The target was the DUF6970 domain-containing protein.

Target sequence: MKRYIILIIGLSIVYISSCQKLNIEKGTPKCITSLIKDFDNSQNCMDSVNVKKYSFQGKIVYVFNPGICGADMTSEVVDYNCNSLGFLGGISGNTIINCEDFSHAKFESVTWEKK

Starting nanobody, numbered sequentially along the chain: QVQLVESGGGSVQAGGSLRLSCAASGSISSLHIVGWFRQAPGKEREGVAALLTSIDITYYANSVKGRFTVSLDNAKNTVYLQMNSLKPEDTALYYCAARVPRFGQLFSPSDYDYWGQGTQVTVSA

Here is the predicted structure of the unmutated complex.
Amino acid sequence: MKRYIILIIGLSIVYISSCQKLNIEKGTPKCITSLIKDFDNSQNCMDSVNVKKYSFQGKIVYVFNPGICGADMTSEVVDYNCNSLGFLGGISGNTIINCEDFSHAKFESVTWEKK
Amino acid sequence: QVQLVESGGGSVQAGGSLRLSCAASGSISSLHIVGWFRQAPGKEREGVAALLTSIDITYYANSVKGRFTVSLDNAKNTVYLQMNSLKPEDTALYYCAARVPRFGQLFSPSDYDYWGQGTQVTVSA
Repeated sequence: MKRYIILIIGLSIVYISSCQKLNIEKGTPKCITSLIKDFDNSQNCMDSVNVKKYSFQGKIVYVFNPGICGADMTSEVVDYNCNSLGFLGGISGNTIINCEDFSHAKFESVTWEKK
Repeated sequence: QVQLVESGGGSVQAGGSLRLSCAASGSISSLHIVGWFRQAPGKEREGVAALLTSIDITYYANSVKGRFTVSLDNAKNTVYLQMNSLKPEDTALYYCAARVPRFGQLFSPSDYDYWGQGTQVTVSA
């Protein structure tokens, strides 16, 4: 002799199949947009992680900045066809891309920023 | 599936030279980065040099700049580490490593997917 109380709690589980929308600058090449998605997924840092667009040697290039959560971080430079042009910074302190100091590059815009 | 095999380690007196080899089982040009790492007794594994395979560009830790040179021989599917002016501080187990993923740090061991077994380099005073 003891009773129970059956409480039925209806749970509505909404499966949201979402295409994550990144705030990427309009006019960004499709291959760069795909790389930004992969980059966002690869970064655990949330501080100063971004992709910046520059004019360099008469061409548009993109710098993938991994943020400031680690020491001696490197930034990869990618052309508008998604070919790697090399890495800036790190323990090597590299400033050279395609035989020229990247300090000569002209900043154009922030293509994407991690939030 | 990439397998990496190092060779060329050994003992040398300070000021001497050694050339390490890293032979890959697959096409080395299909790897994004090939890196050389070393681990001295009681120390953490540290980056030494890295090679961006697509354009054959190399990067060096400041402690080895001007003394060490990485090169790629596509025909032999092999990356070399030429070590000149060796110092006792260069004594370590040297590893070749590679990664295919695009993003990661050049000198962070955790960002490399494939590792060799290592080859010992010992530099006596």

All structures and binding effects described here were predicted by computation, and none was measured in a laboratory.

## Round 1: Ile55Phe + Arg99Pro

In a word, the prediction for Ile55Phe + Arg99Pro was worse. Ile55, in the binder's CDR2, had packed against target Leu85, while Arg99 in CDR3 had only grazed target Phe87. The variant could not be placed reliably on the target. Either the bulkier ring or proline's constraint on the backbone may have been responsible. The starting design remained the baseline.

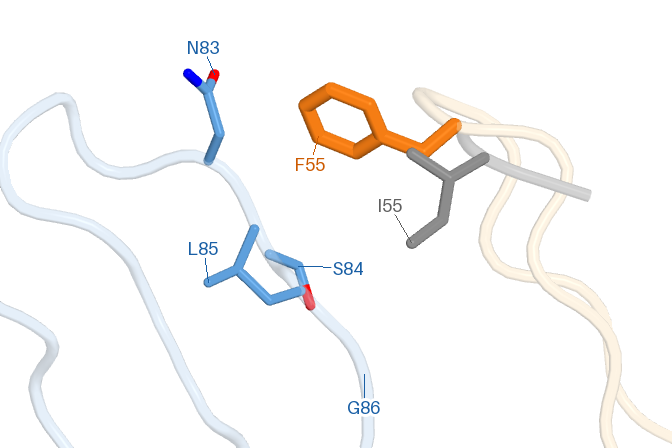
Ile55Phe near target Asn83, Ser84 and Leu85, with the old side chain gray, the new one orange and the target's residues blue. In every panel, a dashed line is a polar contact in that particular model; the text follows the consensus of the predictions, so the two can differ.

## Round 2: Arg102Lys + Leu106Pro

In the Arg102Lys + Leu106Pro variant, predicted recognition of the target was far better, and both CDR3 mutations entered the baseline. Lys102 kept arginine's salt bridge to target Glu76 but lost its packing on target Leu35 and its hydrogen bond to the backbone of target Cys82. Pro106 lay against target Thr74 and Phe87, as leucine had, and binder Gln105 gained packing on that same threonine.

These contacts hardly explained so large a gain. Proline may have steadied the loop in its binding shape, but neither mutation was tested alone.

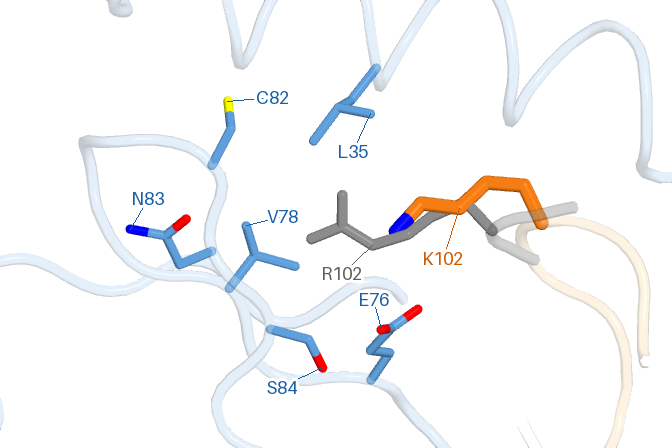
Arg102Lys with target Leu35, Glu76, Val78 and Cys82.

## Round 3: Leu31Ile + Ile33Leu

The computed consequence of Leu31Ile + Ile33Leu was strengthened binding, and this CDR1 pair was carried forward. Position 31 made no lasting contact before or after, and Leu33 took over isoleucine's packing on target Phe87.

The differences lay elsewhere. Binder His32 regained a hydrogen bond to target Glu76, while binder Leu52 and Lys102 picked up packing on target Ser84 and Leu35, respectively. Lys102 lost its salt bridge, and framework Lys65 left target Ser92. The altered side-chain branching may have subtly reseated the loops.

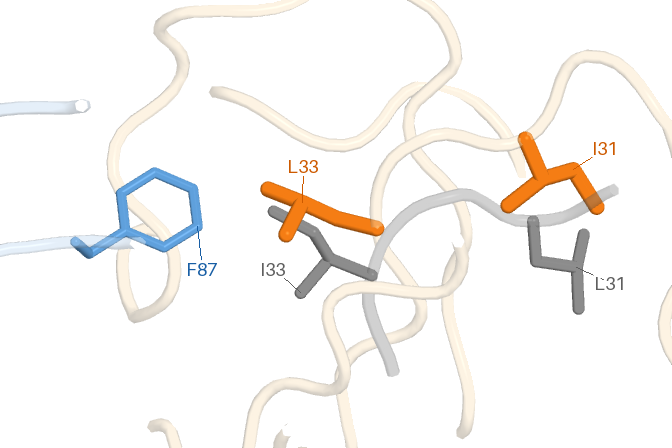
Leu31Ile + Ile33Leu with target Phe87.

## Round 4: Phe103Ser + Pro106Tyr

The Phe103Ser + Pro106Tyr variant was predicted to bind far worse and was dropped. In CDR3, Phe103 had nestled among target Leu35, Phe39, Phe64, Glu76 and Val78, with a backbone hydrogen bond to Glu76. No dependable complex emerged for the variant. Serine probably left this largely hydrophobic patch uncovered, and tyrosine may have crowded proline's place on target Thr74 and Phe87.

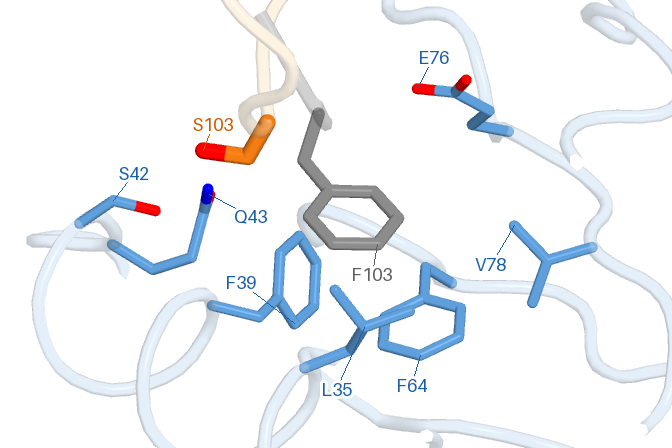
Phe103Ser, overlaid on the earlier pose, among target Leu35, Phe39, Phe64 and Val78.

## Round 5: Ile55Tyr

Judged against the baseline, Ile55Tyr conferred greatly diminished predicted binding and was not kept. Tyrosine retained the contact with target Leu85 and also reached Asn83. However, binder Tyr59 lost its packing on target Asn94, and binder Phe107 parted from target Ile91. Accommodating the ring may have shifted the binder, trading a local contact for distant ones. A poor fit for aromatics would also agree with round 1.

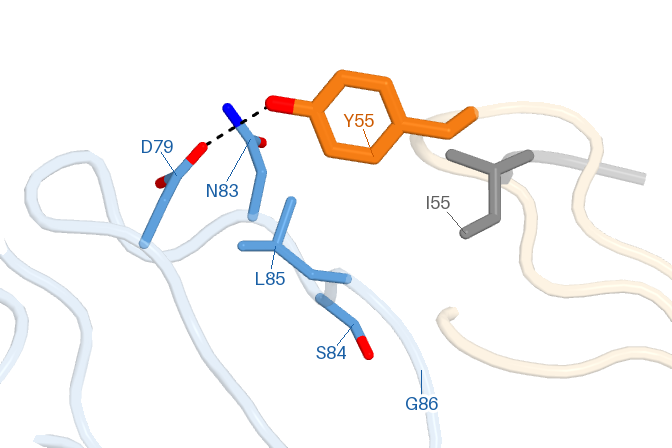
Ile55Tyr beside target Asn83 and Leu85.

## Round 6: His32Phe

In the model, His32Phe appeared to leave the binder far worse at binding, so histidine stayed. This CDR1 residue had hydrogen-bonded to target Glu76, and the variant had no trustworthy pose. Phenylalanine offers a ring but no donor for a carboxylate, which suggested that histidine's polarity mattered.

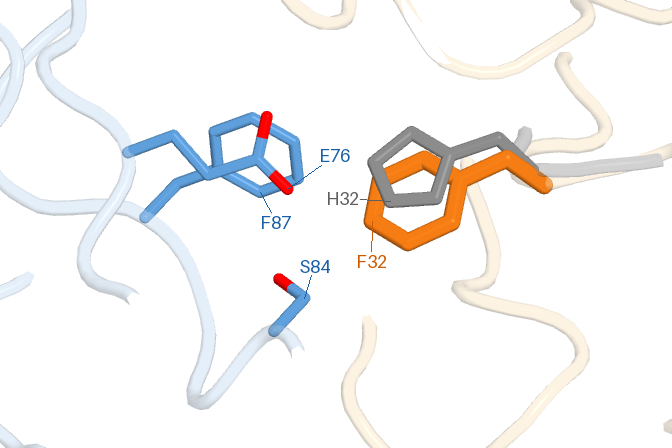
His32Phe, overlaid on the earlier pose, near target Glu76, Ser84 and Phe87.

## Round 7: Leu52Gln + Tyr59Asn

Put briefly, the forecast for Leu52Gln + Tyr59Asn was far worse, and the baseline stood. In CDR2, Leu52 had rested on target Ser84 and Phe87. Binder Tyr59 had packed on target Phe87 and Asn94 and hydrogen-bonded to the Phe87 backbone. The variant's placement was uncertain, but two polar amides would plausibly cover that aromatic surface poorly.

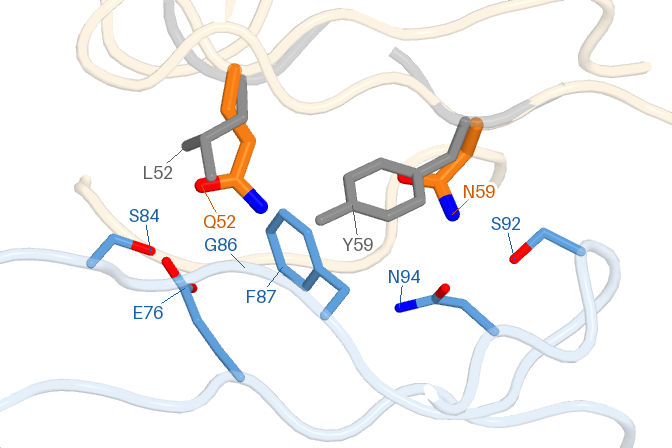
Leu52Gln + Tyr59Asn, overlaid on the earlier pose, with target Ser84, Phe87 and Asn94.

## Round 8: Pro106Asn

With Pro106Asn, modelled recognition of the target was far poorer, and proline was retained. Its contacts with target Thr74 and Phe87 gave way to an unresolved binding mode. Asparagine is both more polar and more flexible, so the loss could have reflected weaker nonpolar packing, a looser CDR3, or both.

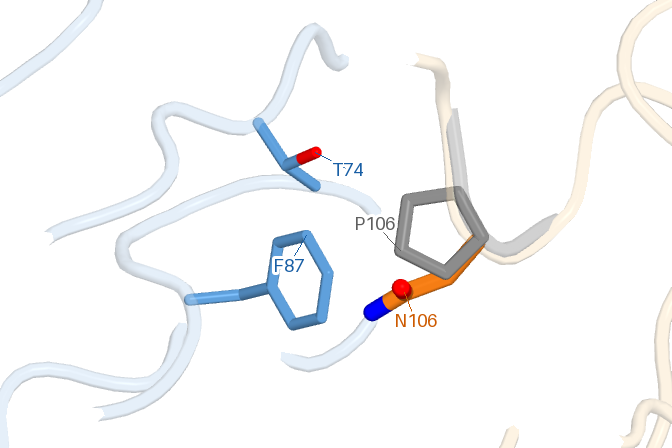
Pro106Asn, overlaid on the earlier pose, against target Thr74 and Phe87.

## Round 9: Phe103Arg + Phe107Met

The expected consequence of Phe103Arg + Phe107Met was severely weakened binding, and the pair was discarded. The CDR3 rings had engaged separate sites, Phe103 the patch around target Phe39 and Phe64, and Phe107 target Ile91. No convincing pose remained. Burying arginine's charge in the hydrophobic patch was a likely penalty, although methionine's share could not be separated.

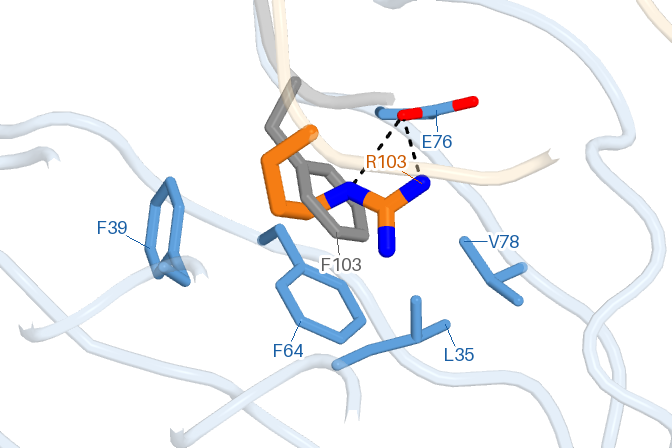
Phe103Arg with target Leu35, Phe39, Phe64 and Glu76.

## Round 10: Lys102Val + Pro106Gln

The Lys102Val + Pro106Gln variant was computed to bind far worse and was set aside. In the baseline, binder Lys102 lay along target Leu35 and Val78 and hydrogen-bonded to the Cys82 backbone. The new contacts could not be established. Valine lacks lysine's reach and donor group, while glutamine may have suited target Thr74 and Phe87 as poorly as asparagine had.

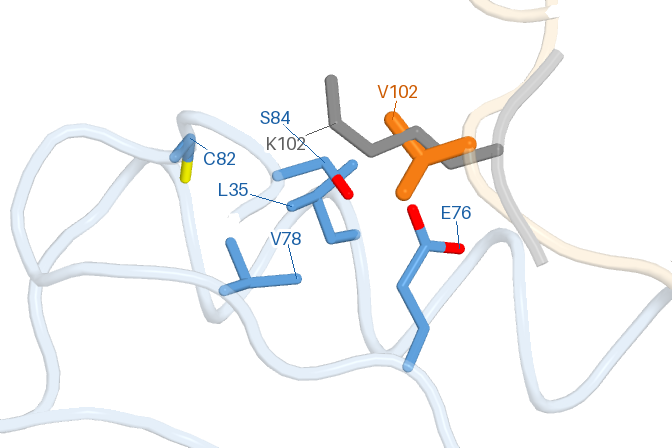
Lys102Val near target Leu35, Val78 and Cys82.

## Round 11: Gln105Trp

Relative to the baseline, Gln105Trp sharply diminished predicted binding and was rejected. In CDR3, Gln105 had packed on target Met73 and Thr74, hydrogen-bonding to both the backbone and the side chain of the threonine. The variant found no well-defined position, probably because a bulky indole could not reproduce the slender amide's bonding geometry.

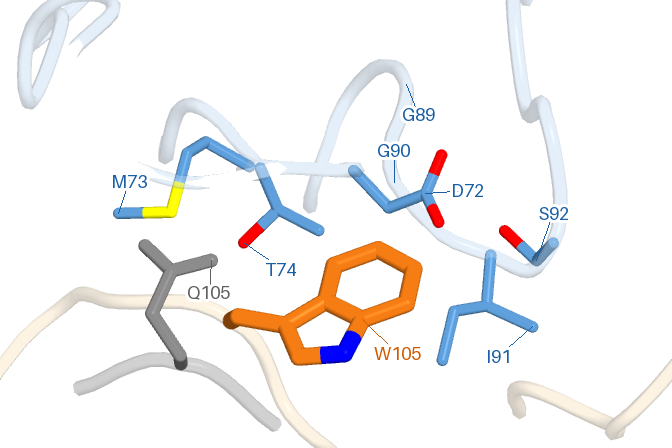
Gln105Trp, overlaid on the earlier pose, near target Met73, Thr74 and Ile91.

## Round 12: His32Tyr + Gln105Ala

As modelled, His32Tyr + Gln105Ala seemed to leave the nanobody far less able to bind, and neither mutation was kept. The original side chains had hydrogen-bonded to target Glu76 and Thr74, respectively, and the variant could not be reliably positioned. Alanine's side chain cannot make such bonds, and tyrosine's hydroxyl may have reached too far to replace histidine.

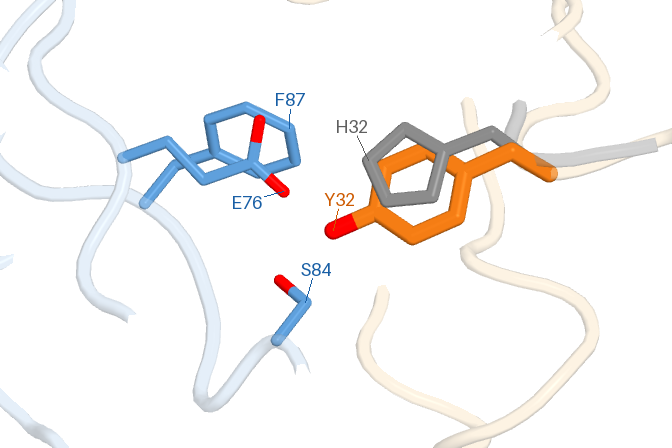
His32Tyr, overlaid on the earlier pose, with target Glu76, Ser84 and Phe87.

## Round 13: Phe103Tyr + Gln105Leu

The predicted verdict on Phe103Tyr + Gln105Leu was far worse, leaving the baseline unchanged. Without a credible complex, the cause could only be inferred. Tyrosine may have pushed a hydroxyl into the patch around target Phe39 and Phe64, while leucine, though close to glutamine in size, lacked the amide that suited target Thr74.

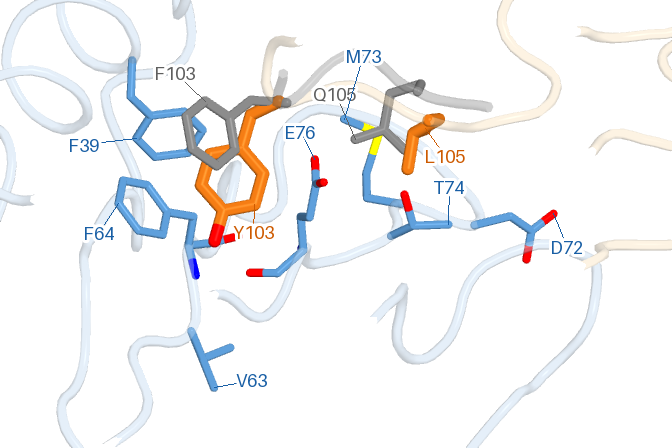
Phe103Tyr + Gln105Leu, overlaid on the earlier pose, with target Phe39, Phe64, Met73 and Thr74.

## Round 14: Leu52Asp

In the Leu52Asp variant, computed recognition was far poorer, so leucine remained. It had packed on target Ser84 and Phe87, whereas aspartate yielded no secure pose. Stripping water from a carboxylate beside an aromatic ring is costly, and the result suggested a need for a nonpolar residue here, consistent with round 7.

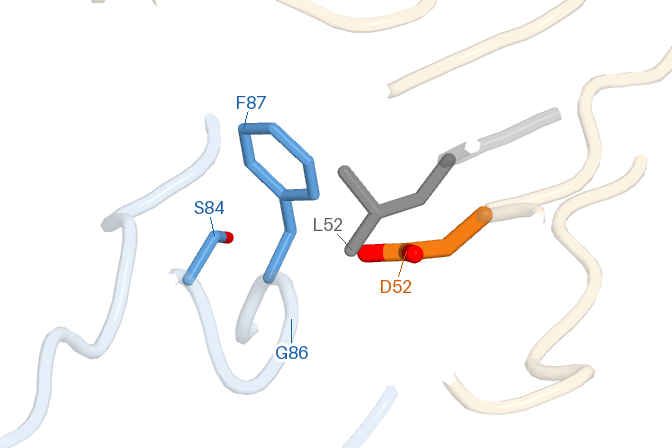
Leu52Asp beside target Ser84, Gly86 and Phe87.

## Round 15: Phe103Ser + Gln105Thr

Phe103Ser + Gln105Thr resulted in much weaker predicted binding and was not adopted. The variant's interface was indeterminate. Serine again removed the ring that had covered target Phe39 and Phe64, and threonine, although polar, may have been too short to make glutamine's hydrogen bonds to target Thr74.

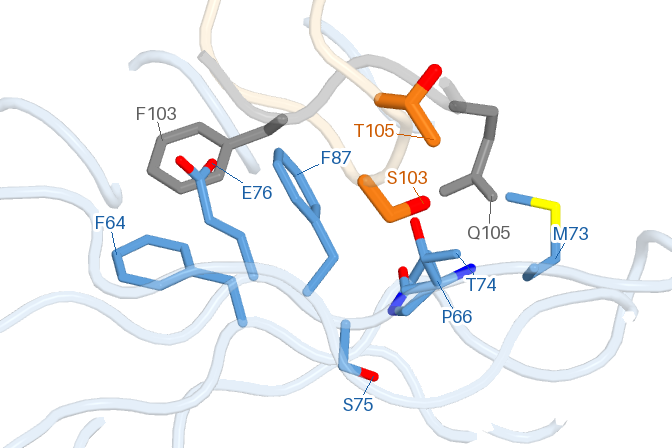
Phe103Ser + Gln105Thr with target Phe64, Met73, Thr74 and Glu76.

## Round 16: Lys102Pro + Pro106Arg

The Lys102Pro + Pro106Arg variant was expected to bind far worse, and the baseline held. No clear pose was obtained. Proline at 102 could not donate lysine's hydrogen bond to target Cys82, and arginine at 106 put a long, charged chain where a compact ring had met target Thr74 and Phe87. Relocating the proline may also have reshaped CDR3.

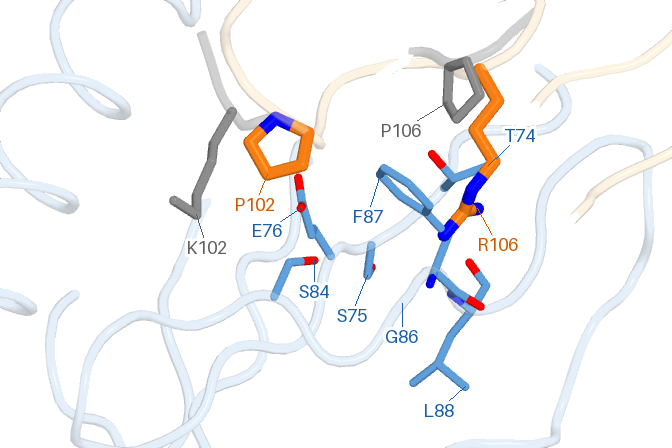
Lys102Pro + Pro106Arg, overlaid on the earlier pose, with target Thr74, Glu76 and Phe87.

## Round 17: Leu33Phe + Gly104Ser

Compared with the baseline, Leu33Phe + Gly104Ser gave greatly reduced binding in the model and was abandoned. Binder Leu33 had packed on target Phe87, and Gly104 in CDR3 had merely brushed target Thr74 and Phe87. The variant's orientation was unreliable. Either larger residue may have crowded the interface, or the loop may have needed glycine's backbone freedom.

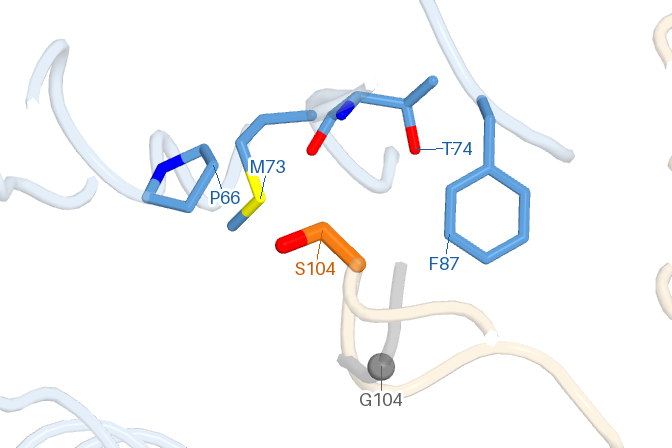
Gly104Ser near target Met73, Thr74 and Phe87.

## Round 18: Pro101Thr

In the model, Pro101Thr appeared to leave the binder better at binding, and it joined the baseline. Neither residue at this CDR3 position touched the target consistently, but neighbouring Lys102 gained packing on target Glu76. Releasing proline's constraint may have let the loop settle, though the contacts did not establish this.

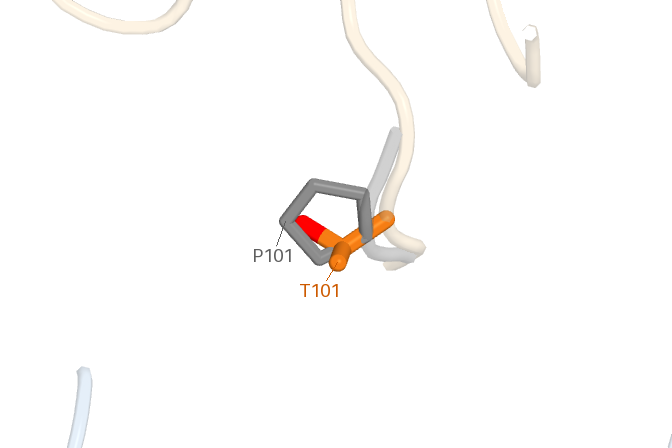
Pro101Thr, with no target residue close enough to be drawn.

## The resulting design

The best design came from round 18 and carried Leu31Ile + Ile33Leu + Pro101Thr + Arg102Lys + Leu106Pro. It was predicted to bind far better than the starting nanobody, through a confidently modelled interface.

Final sequence: QVQLVESGGGSVQAGGSLRLSCAASGSISSIHLVGWFRQAPGKEREGVAALLTSIDITYYANSVKGRFTVSLDNAKNTVYLQMNSLKPEDTALYYCAARVTKFGQPFSPSDYDYWGQGTQVTVSA

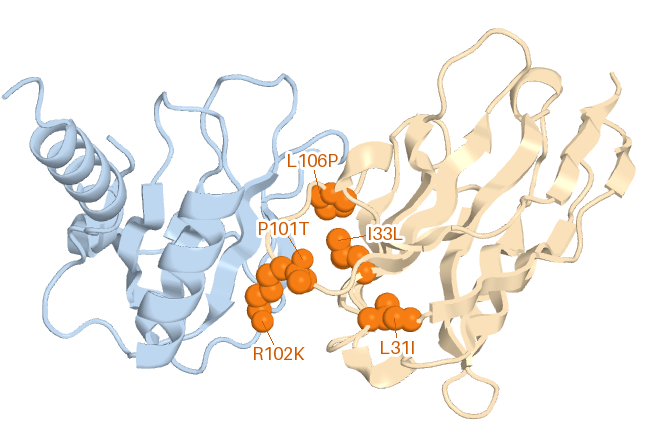
The whole final complex, with the target pale blue, the binder pale orange and the side chains that differ from the start as orange spheres.

## What the target asked of a binder

The predictions favored an interface centred on CDR3. Phenylalanine at 103 covered the hydrophobic patch of target Leu35, Phe39, Phe64 and Val78, and a long donor, lysine at 102, reached the backbone of target Cys82. Glutamine at 105 hydrogen-bonded to target Thr74, compact proline at 106 met target Thr74 and Phe87, and phenylalanine at 107 lay on target Ile91. Threonine was preferred to proline at 101.

In the other loops, the favored residues were histidine at 32 to bond with target Glu76, aliphatic side chains at 33, 52 and 55 along target Ser84 to Phe87, and tyrosine at 59 against target Phe87 and Asn94.

Single mutations argued most directly against phenylalanine at 32, aspartate at 52, tyrosine at 55, tryptophan at 105 and asparagine at 106. Paired mutations suggested, less conclusively, leaving Phe103 and Gly104 alone. Overall, the predictions favored modest changes in and beside the contact loops, while avoiding added aromatic bulk, polar groups on nonpolar surfaces and the loss of the hydrogen-bonding side chains at 32 and 105.